# Editing a minibinder against a Sphingopyxis thioesterase domain

The target is a thioesterase domain-containing protein from an unclassified Sphingopyxis.

Target sequence: MTSRPEMLNRVTPWSGALALEFLTISSDCAVMRLPWRDDLAAFEDAMLLASGAIATLIDQACGMAVMARFDRQVVISTLNLKIDHVRPAATASSVTVEARCYHMTRNIAFVRADVWDTDPGALVAAAQGSFAFRRHPSP

Starting binder: MNKYKVIFIEPDGTIKLLSKFESEGELKPALMKTPDGYVLLIPDDEAIEEGETIDIEEVLSYFD

Computed backbone of the complex, before any changes:
């Protein structure tokens, strides 16, 4: 049996297809929502969001939180992202992510995110990770 | 309110719109490199629309 790297399978189908809603963006935080869509379900009968869609939501929100830290142009890329899938989101439910860039070094931004469906205190997923960044040189 | 859009640029330059939103704070243009392409945050009034094709090298050079 031949298997492909899970990262390749997870990244390609979802990045350009999600209709993400931006709720708030502040200096170090982004709150975004992924509206429920039938084509994002992991199983037809379960009507639960696929883990790949949740992973993409988290990556985008964390990226936005990093971008929001800068008062000048920046290029970023994900270095790593560890996601704990705590529980399935409620049946046919939209999910919300709150992502925060909580620390920065010269070249790396550190992020964390919480995902919930109805109650921020009842997590669907939690994540932490890091991004490489390069800001436009100052004149 | 300032208006922004987030677009995804495929490796061949094809543009997909991911989102539009408003922000009270001013955001600067930003680029996120991903394995599948690029995510670009820009003002909504930039003349870059879904379905168009863009030269990715021009975009990258803007961020040099």
């Amino acid at each position: 049996m031949t298997s492909r790297p899970e990262m390749l399978n997870r990244v390609t189908p979802w990045s350009g297809a999600l209709a993400l809603e931006f709720l708030t963006i502040s200096s170090d935080c982004a709150v975004m929502r992924l509206p429920w869509r039938d084509d994002l379900a992991a199983f037809e009968d379960a009507m639960l969001l696929a883990s790949g869609a949740i992973a993409t939501l988290i990556d985008q929100a964390c990226g936005m939180a990093v971008m929001a830290r800068f008062d000048r142009q920046v290029v970023i890329s994900t270095l790593n992202l560890k996601i704990d899938h705590v529980r399935p989101a409620a049946t046919a439910s939209s999910v919300t992510v709150e992502a925060r860039c909580y620390h920065m070094t010269r070249n790396i931004a550190f992020v964390r995110a919480d995902v919930w469906d109805t109650d921020p205190g009842a997590l669907v997923a939690a994540a932490q990770g890091s991004f490489a960044f390069r800001r436009h040189p100052s004149p | 309110m300032n208006k922004y859009k987030v677009i995804f640029i495929e490796p061949d330059g094809t543009i997909k719109l991911l989102s539009k939103f408003e922000s009270e704070g001013e955001l600067k243009p930003a680029l996120m490199k991903t394995p599948d392409g690029y995510v670009l945050l820009i003002p909504d009034d930039e003349a870059i629309e879904e379905g168009e094709t863009i030269d990715i090298e021009e975009v990258l050079s803007y961020f040099d």

All structures and binding outcomes here are computed predictions, with no measurements behind them.

## The third strand and its neighbors

The first design changes binder Lys28 to Arg and Ala30 to Tyr. Lys28, in a loop, lies against target Asp71 and Arg72, while Ala30, on the third strand, meets target Met67. The pair is computed to be strongly unfavorable. No reliable binding pose emerges; tyrosine may crowd the interface, though either edit could be responsible.

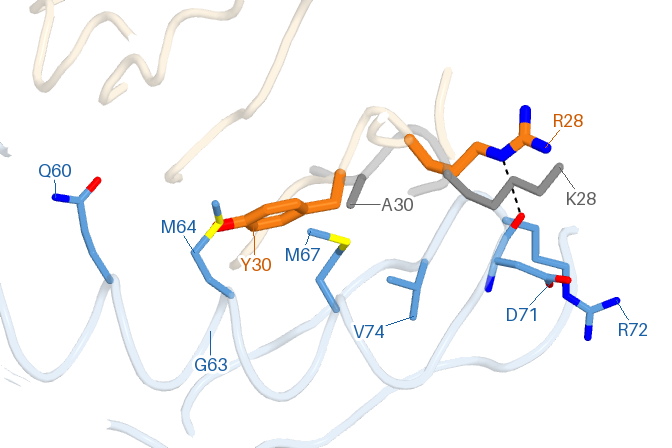
Lys28 to Arg and Ala30 to Tyr, with old side chains gray, new ones orange, and target residues, including Met67, Asp71 and Arg72, blue. In every panel, a dashed line is a polar contact in that particular model; the text counts only contacts that most of the models share.

Next come Lys16 to Ile, on the second strand, and Leu27 to Phe, in the loop. The old residues graze target Gly16 and Ile25, respectively. This design is predicted to bind worse than the start. Both replacements sit more fully against those partners, so the contacts do not explain the loss.

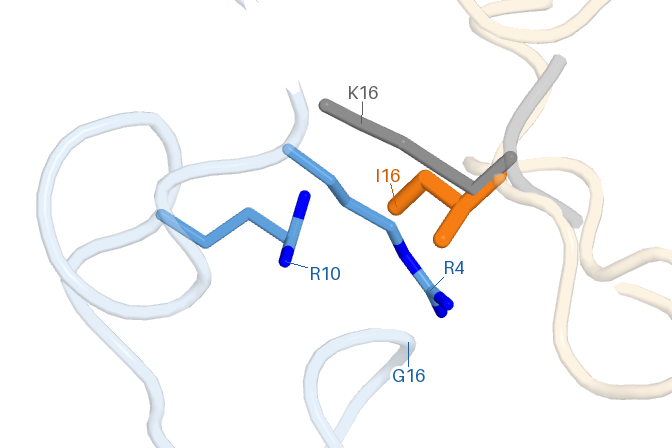
Lys16 to Ile near target Arg4, Arg10 and Gly16.

Ser19 to Trp replaces a second-strand residue that touches target Phe22 and hydrogen-bonds to the backbone of target Leu20. The edit is predicted to weaken binding greatly. The binder's placement becomes uncertain, perhaps because the indole is too large for this site.

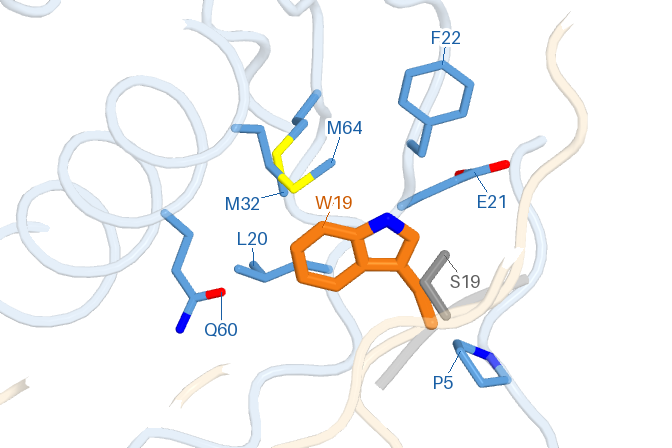
Ser19 to Trp near target Leu20, Phe22 and Met64.

Ala30 to Met, alone, lengthens the side chain facing target Met67. Predicted binding is far worse, with no dependable pose. Together with the tyrosine design, this suggests room for only a small residue.

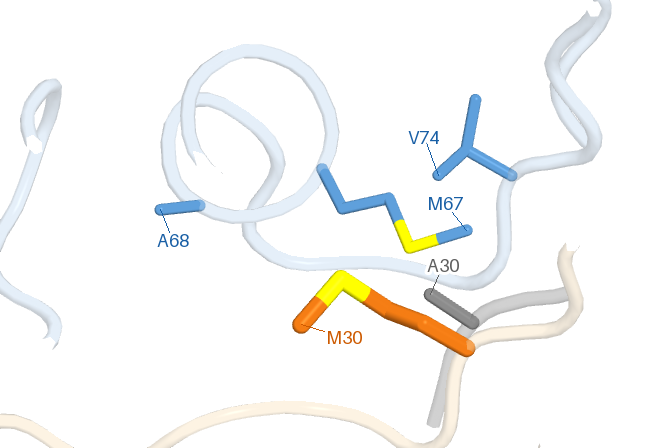
Ala30 to Met beside target Met67, Ala68 and Val74.

Leu31 to Lys alters a third-strand residue that rests on target Val75 and forms backbone hydrogen bonds with target Val74 and Ile76. It is computed to be highly unfavorable. The complex is poorly defined, plausibly because pairing the strands would now bury a charge against a nonpolar neighbor.

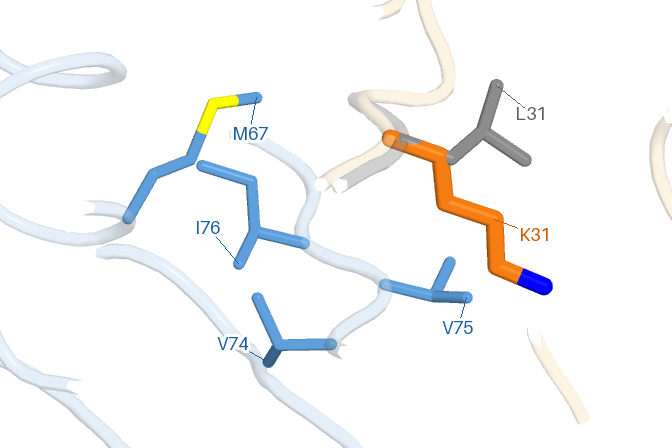
Leu31 to Lys, overlaid on the earlier pose, with target Val74, Val75 and Ile76.

## The C-terminus, sheet face and loops

The binder's terminal residue hydrogen-bonds through its backbone to target His136. Changing it, Asp64 to Gln, is predicted to weaken binding and leaves the pose in doubt. Glutamine could make the same backbone bond, so the loss may instead reflect removing negative charge near target Arg134.

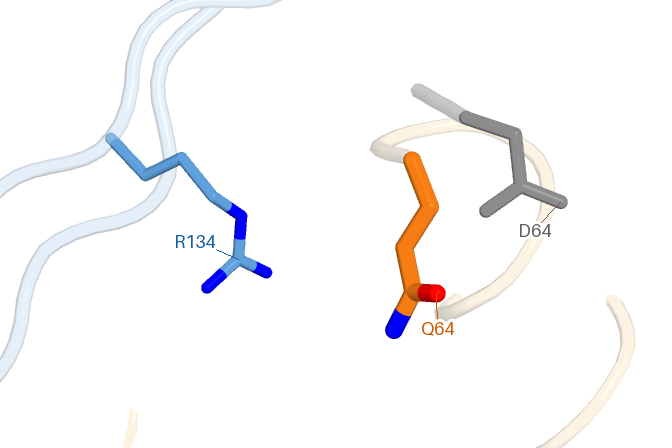
Asp64 to Gln beside target Arg134.

Ser19 to Gln is combined with Met32 to Leu. The serine contacts target Leu20 and Phe22, and the third-strand methionine leans on target Ile76. This design is predicted to bind much worse. It has no trustworthy pose; glutamine's polar length or leucine's branching might fit poorly, but their effects cannot be separated.

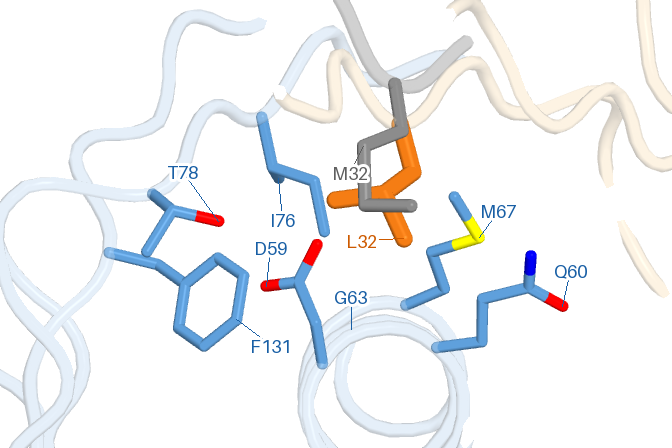
Met32 to Leu among target Asp59, Ile76 and Phe131.

Phe21 to Tyr adds a hydroxyl to a second-strand ring lying against target Phe22 and Ile25, while Pro35 to Trp replaces a loop residue without a steady partner. Together they are computed to be unfavorable. Placement is again uncertain, possibly because the hydroxyl meets a nonpolar patch or the loop loses proline's rigidity.

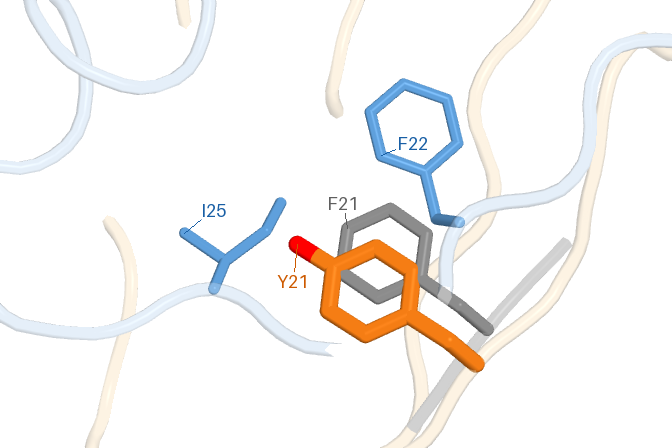
Phe21 to Tyr beside target Phe22 and Ile25.

Lys28 to Phe revisits the position against target Asp71 and Arg72, accompanied by Ala47 to Pro at a loop position with no lasting target contact. The combination is predicted to strengthen binding, and both edits enter the current lead. Phe28 keeps the same partners, and Pro47 gains none. The ring may cover the target arginine's side chain without charge repulsion, or proline may stiffen its loop.

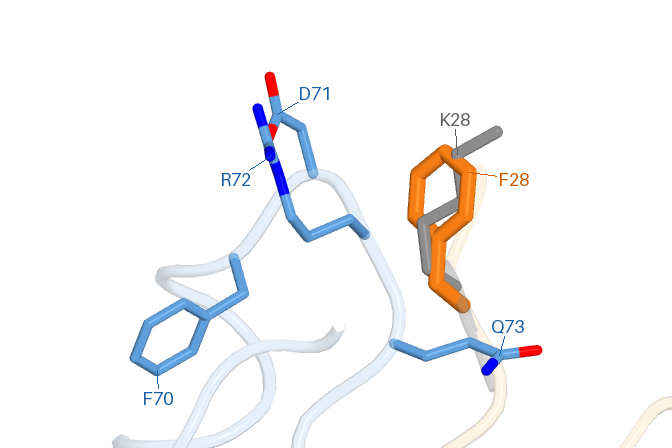
Lys28 to Phe beside target Asp71, Arg72 and Gln73.

On this lead, Phe21 to Ile is paired with Phe63 to Glu. Phe21 touches target Phe22 and Ile25; Phe63, in the binder's helix, rests on target Gln73 and Val75 and hydrogen-bonds through its backbone to target Arg134. Predicted binding weakens sharply. No convincing pose remains, and the likely costs are lost aromatic surface and a charge beside target Val75.

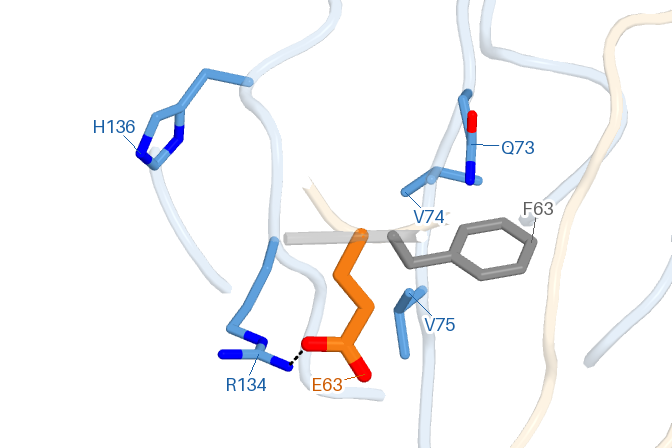
Phe63 to Glu near target Gln73, Val75 and Arg134.

Phe21 to Leu and Phe63 to Met replace the same rings while keeping both positions hydrophobic. The design is predicted to bind worse than the current lead. Leu21 retains target Phe22 but loses Ile25, Met63 only brushes target Gln73, Val74 and His136, and binder Met32 loses contact with target Gln60. Hydrophobicity alone seems insufficient at one or both positions.

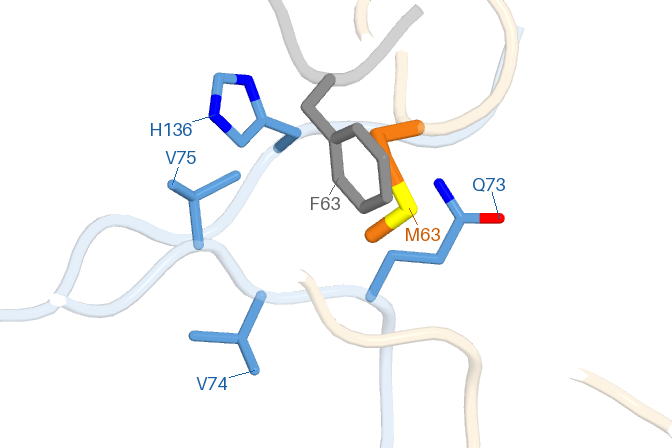
Phe63 to Met near target Gln73, Val74 and His136.

## The strand edges and nearby polar contacts

Gly25 to Lys adds a side chain at a loop position with no steady contact. Alongside it, Lys33 to Val replaces a third-strand residue that touches target Val75, pairs with the backbone of target Ile76 and sits near positively charged target Arg134. The edits are computed to be favorable, and both are kept. Lys25 reaches target Ser26, Ser27 and Ala68, and binder Phe8 gains target Gly16. Val33 loses the Val75 contact but preserves the backbone pairing. Added loop contacts, relief of charge repulsion, or both could account for the gain.

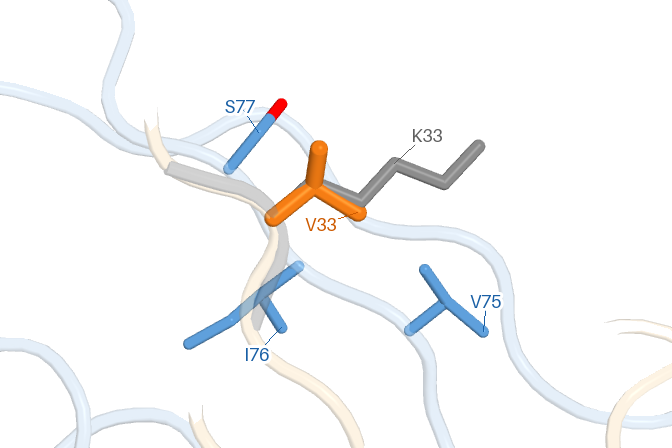
Lys33 to Val beside target Val75, Ile76 and Ser77.

Ser19 to Val edits a residue that, in the current lead, simply rests against target Phe22. This design is predicted to bind better and becomes the current lead. Val19 nestles among target Leu20, Phe22 and Leu23. Binder Phe8, Lys16 and Leu18 all gain target Ala17, although binder Phe21 loses target Phe22. A compact, strand-favoring hydrophobe apparently suits this patch better than bulky tryptophan or polar side chains.

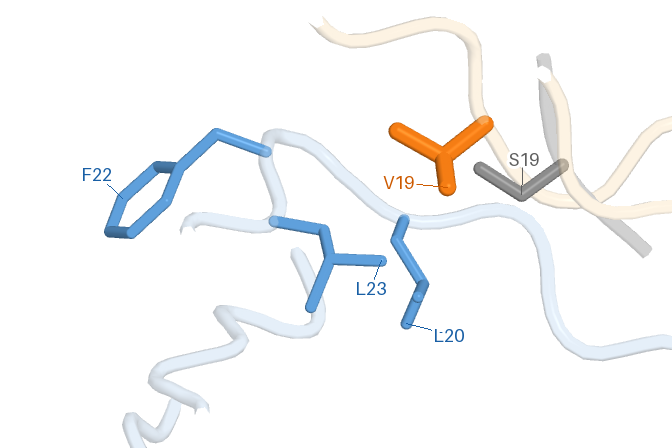
Ser19 to Val among target Leu20, Phe22 and Leu23.

Val33 to Ile enlarges the residue whose backbone pairs with target Ile76. Predicted binding is essentially unchanged, so valine stays. Isoleucine keeps the pairing and adds contact with target Val75, suggesting that extra packing here matters little.

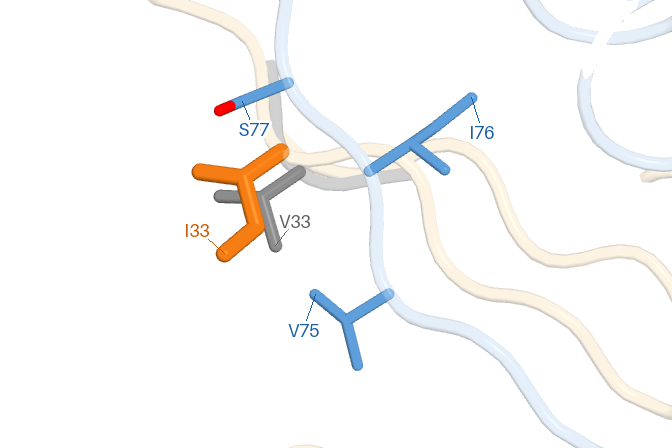
Val33 to Ile beside target Val75, Ile76 and Ser77.

On the fourth strand, Val39 to Thr changes a residue that skims target Gln60, Met64 and Met67. The edit is computed to be roughly neutral and is not retained. Thr39 touches and hydrogen-bonds to target Gln60, and binder Leu18 gains target Gly16, but binder Phe8, Lys16 and Leu18 lose target Ala17. These changes may cancel.

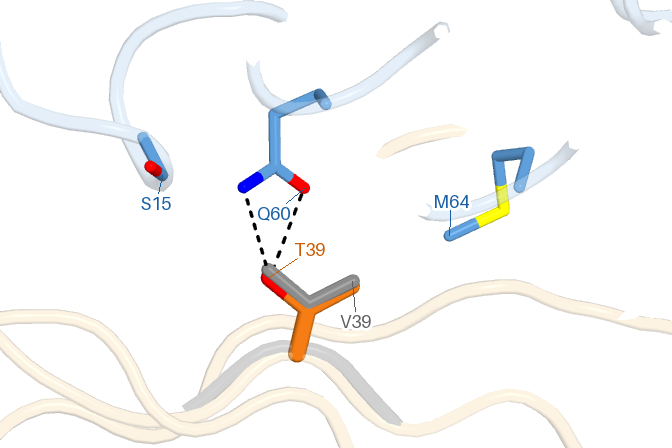
Val39 to Thr near target Ser15, Gln60 and Met64.

Tyr62 to Asp removes a ring from the helix, where it lies against and hydrogen-bonds to target Gln73. The design is predicted to bind about as well, and the current lead stands. Asp62 makes backbone hydrogen bonds to target Gln73 and His136, which may compensate for the missing ring.

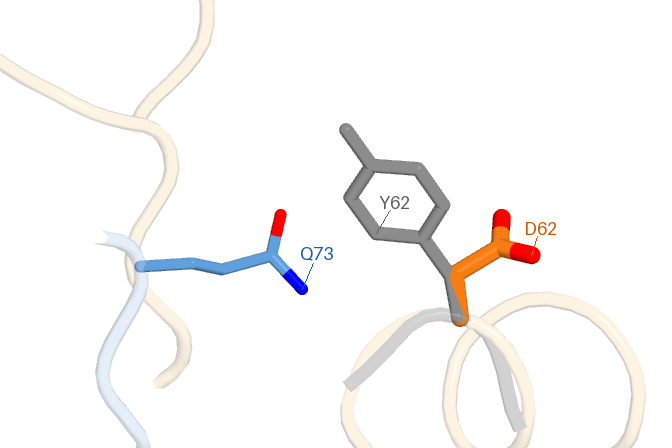
Tyr62 to Asp beside target Gln73.

## The whole interface

The best design carries Ser19 to Val, Gly25 to Lys, Lys28 to Phe, Lys33 to Val and Ala47 to Pro. It is predicted to bind far better than the start, with a confidently modelled interface.

Final binder: MNKYKVIFIEPDGTIKLLVKFESEKELFPALMVTPDGYVLLIPDDEPIEEGETIDIEEVLSYFD

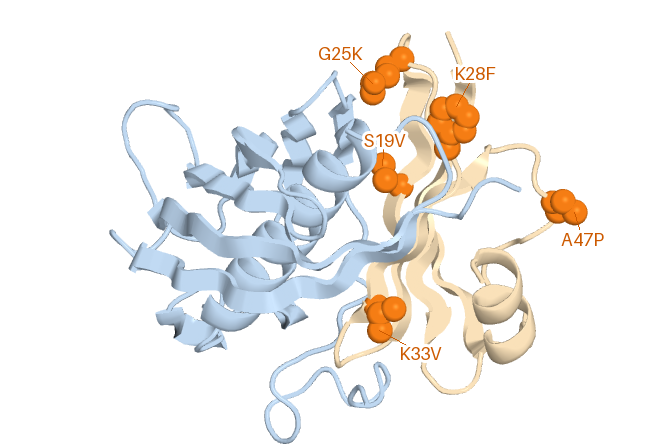
The final complex, with the target pale blue, the binder pale orange and the changed side chains as orange spheres.

The predictions favor a binder whose residues 29, 31 and 33 pair backbone to backbone with target Val74 and Ile76. Along that stretch, they prefer small alanine at 30, nonpolar leucine at 31, and valine or isoleucine at 33. Binder position 19 is best filled by a compact hydrophobe facing target Leu20, Phe22 and Leu23, and aspartate is preferred to glutamine at 64.

Evidence from paired edits, which is less certain, supports Lys25, Met32, Pro47 and phenylalanines at 21, 28 and 63 in the binder. Positions 39 and 62 tolerate the polar replacements tried. Above all, the predictions argue against bulk at 19 or 30 and positive charge at 31.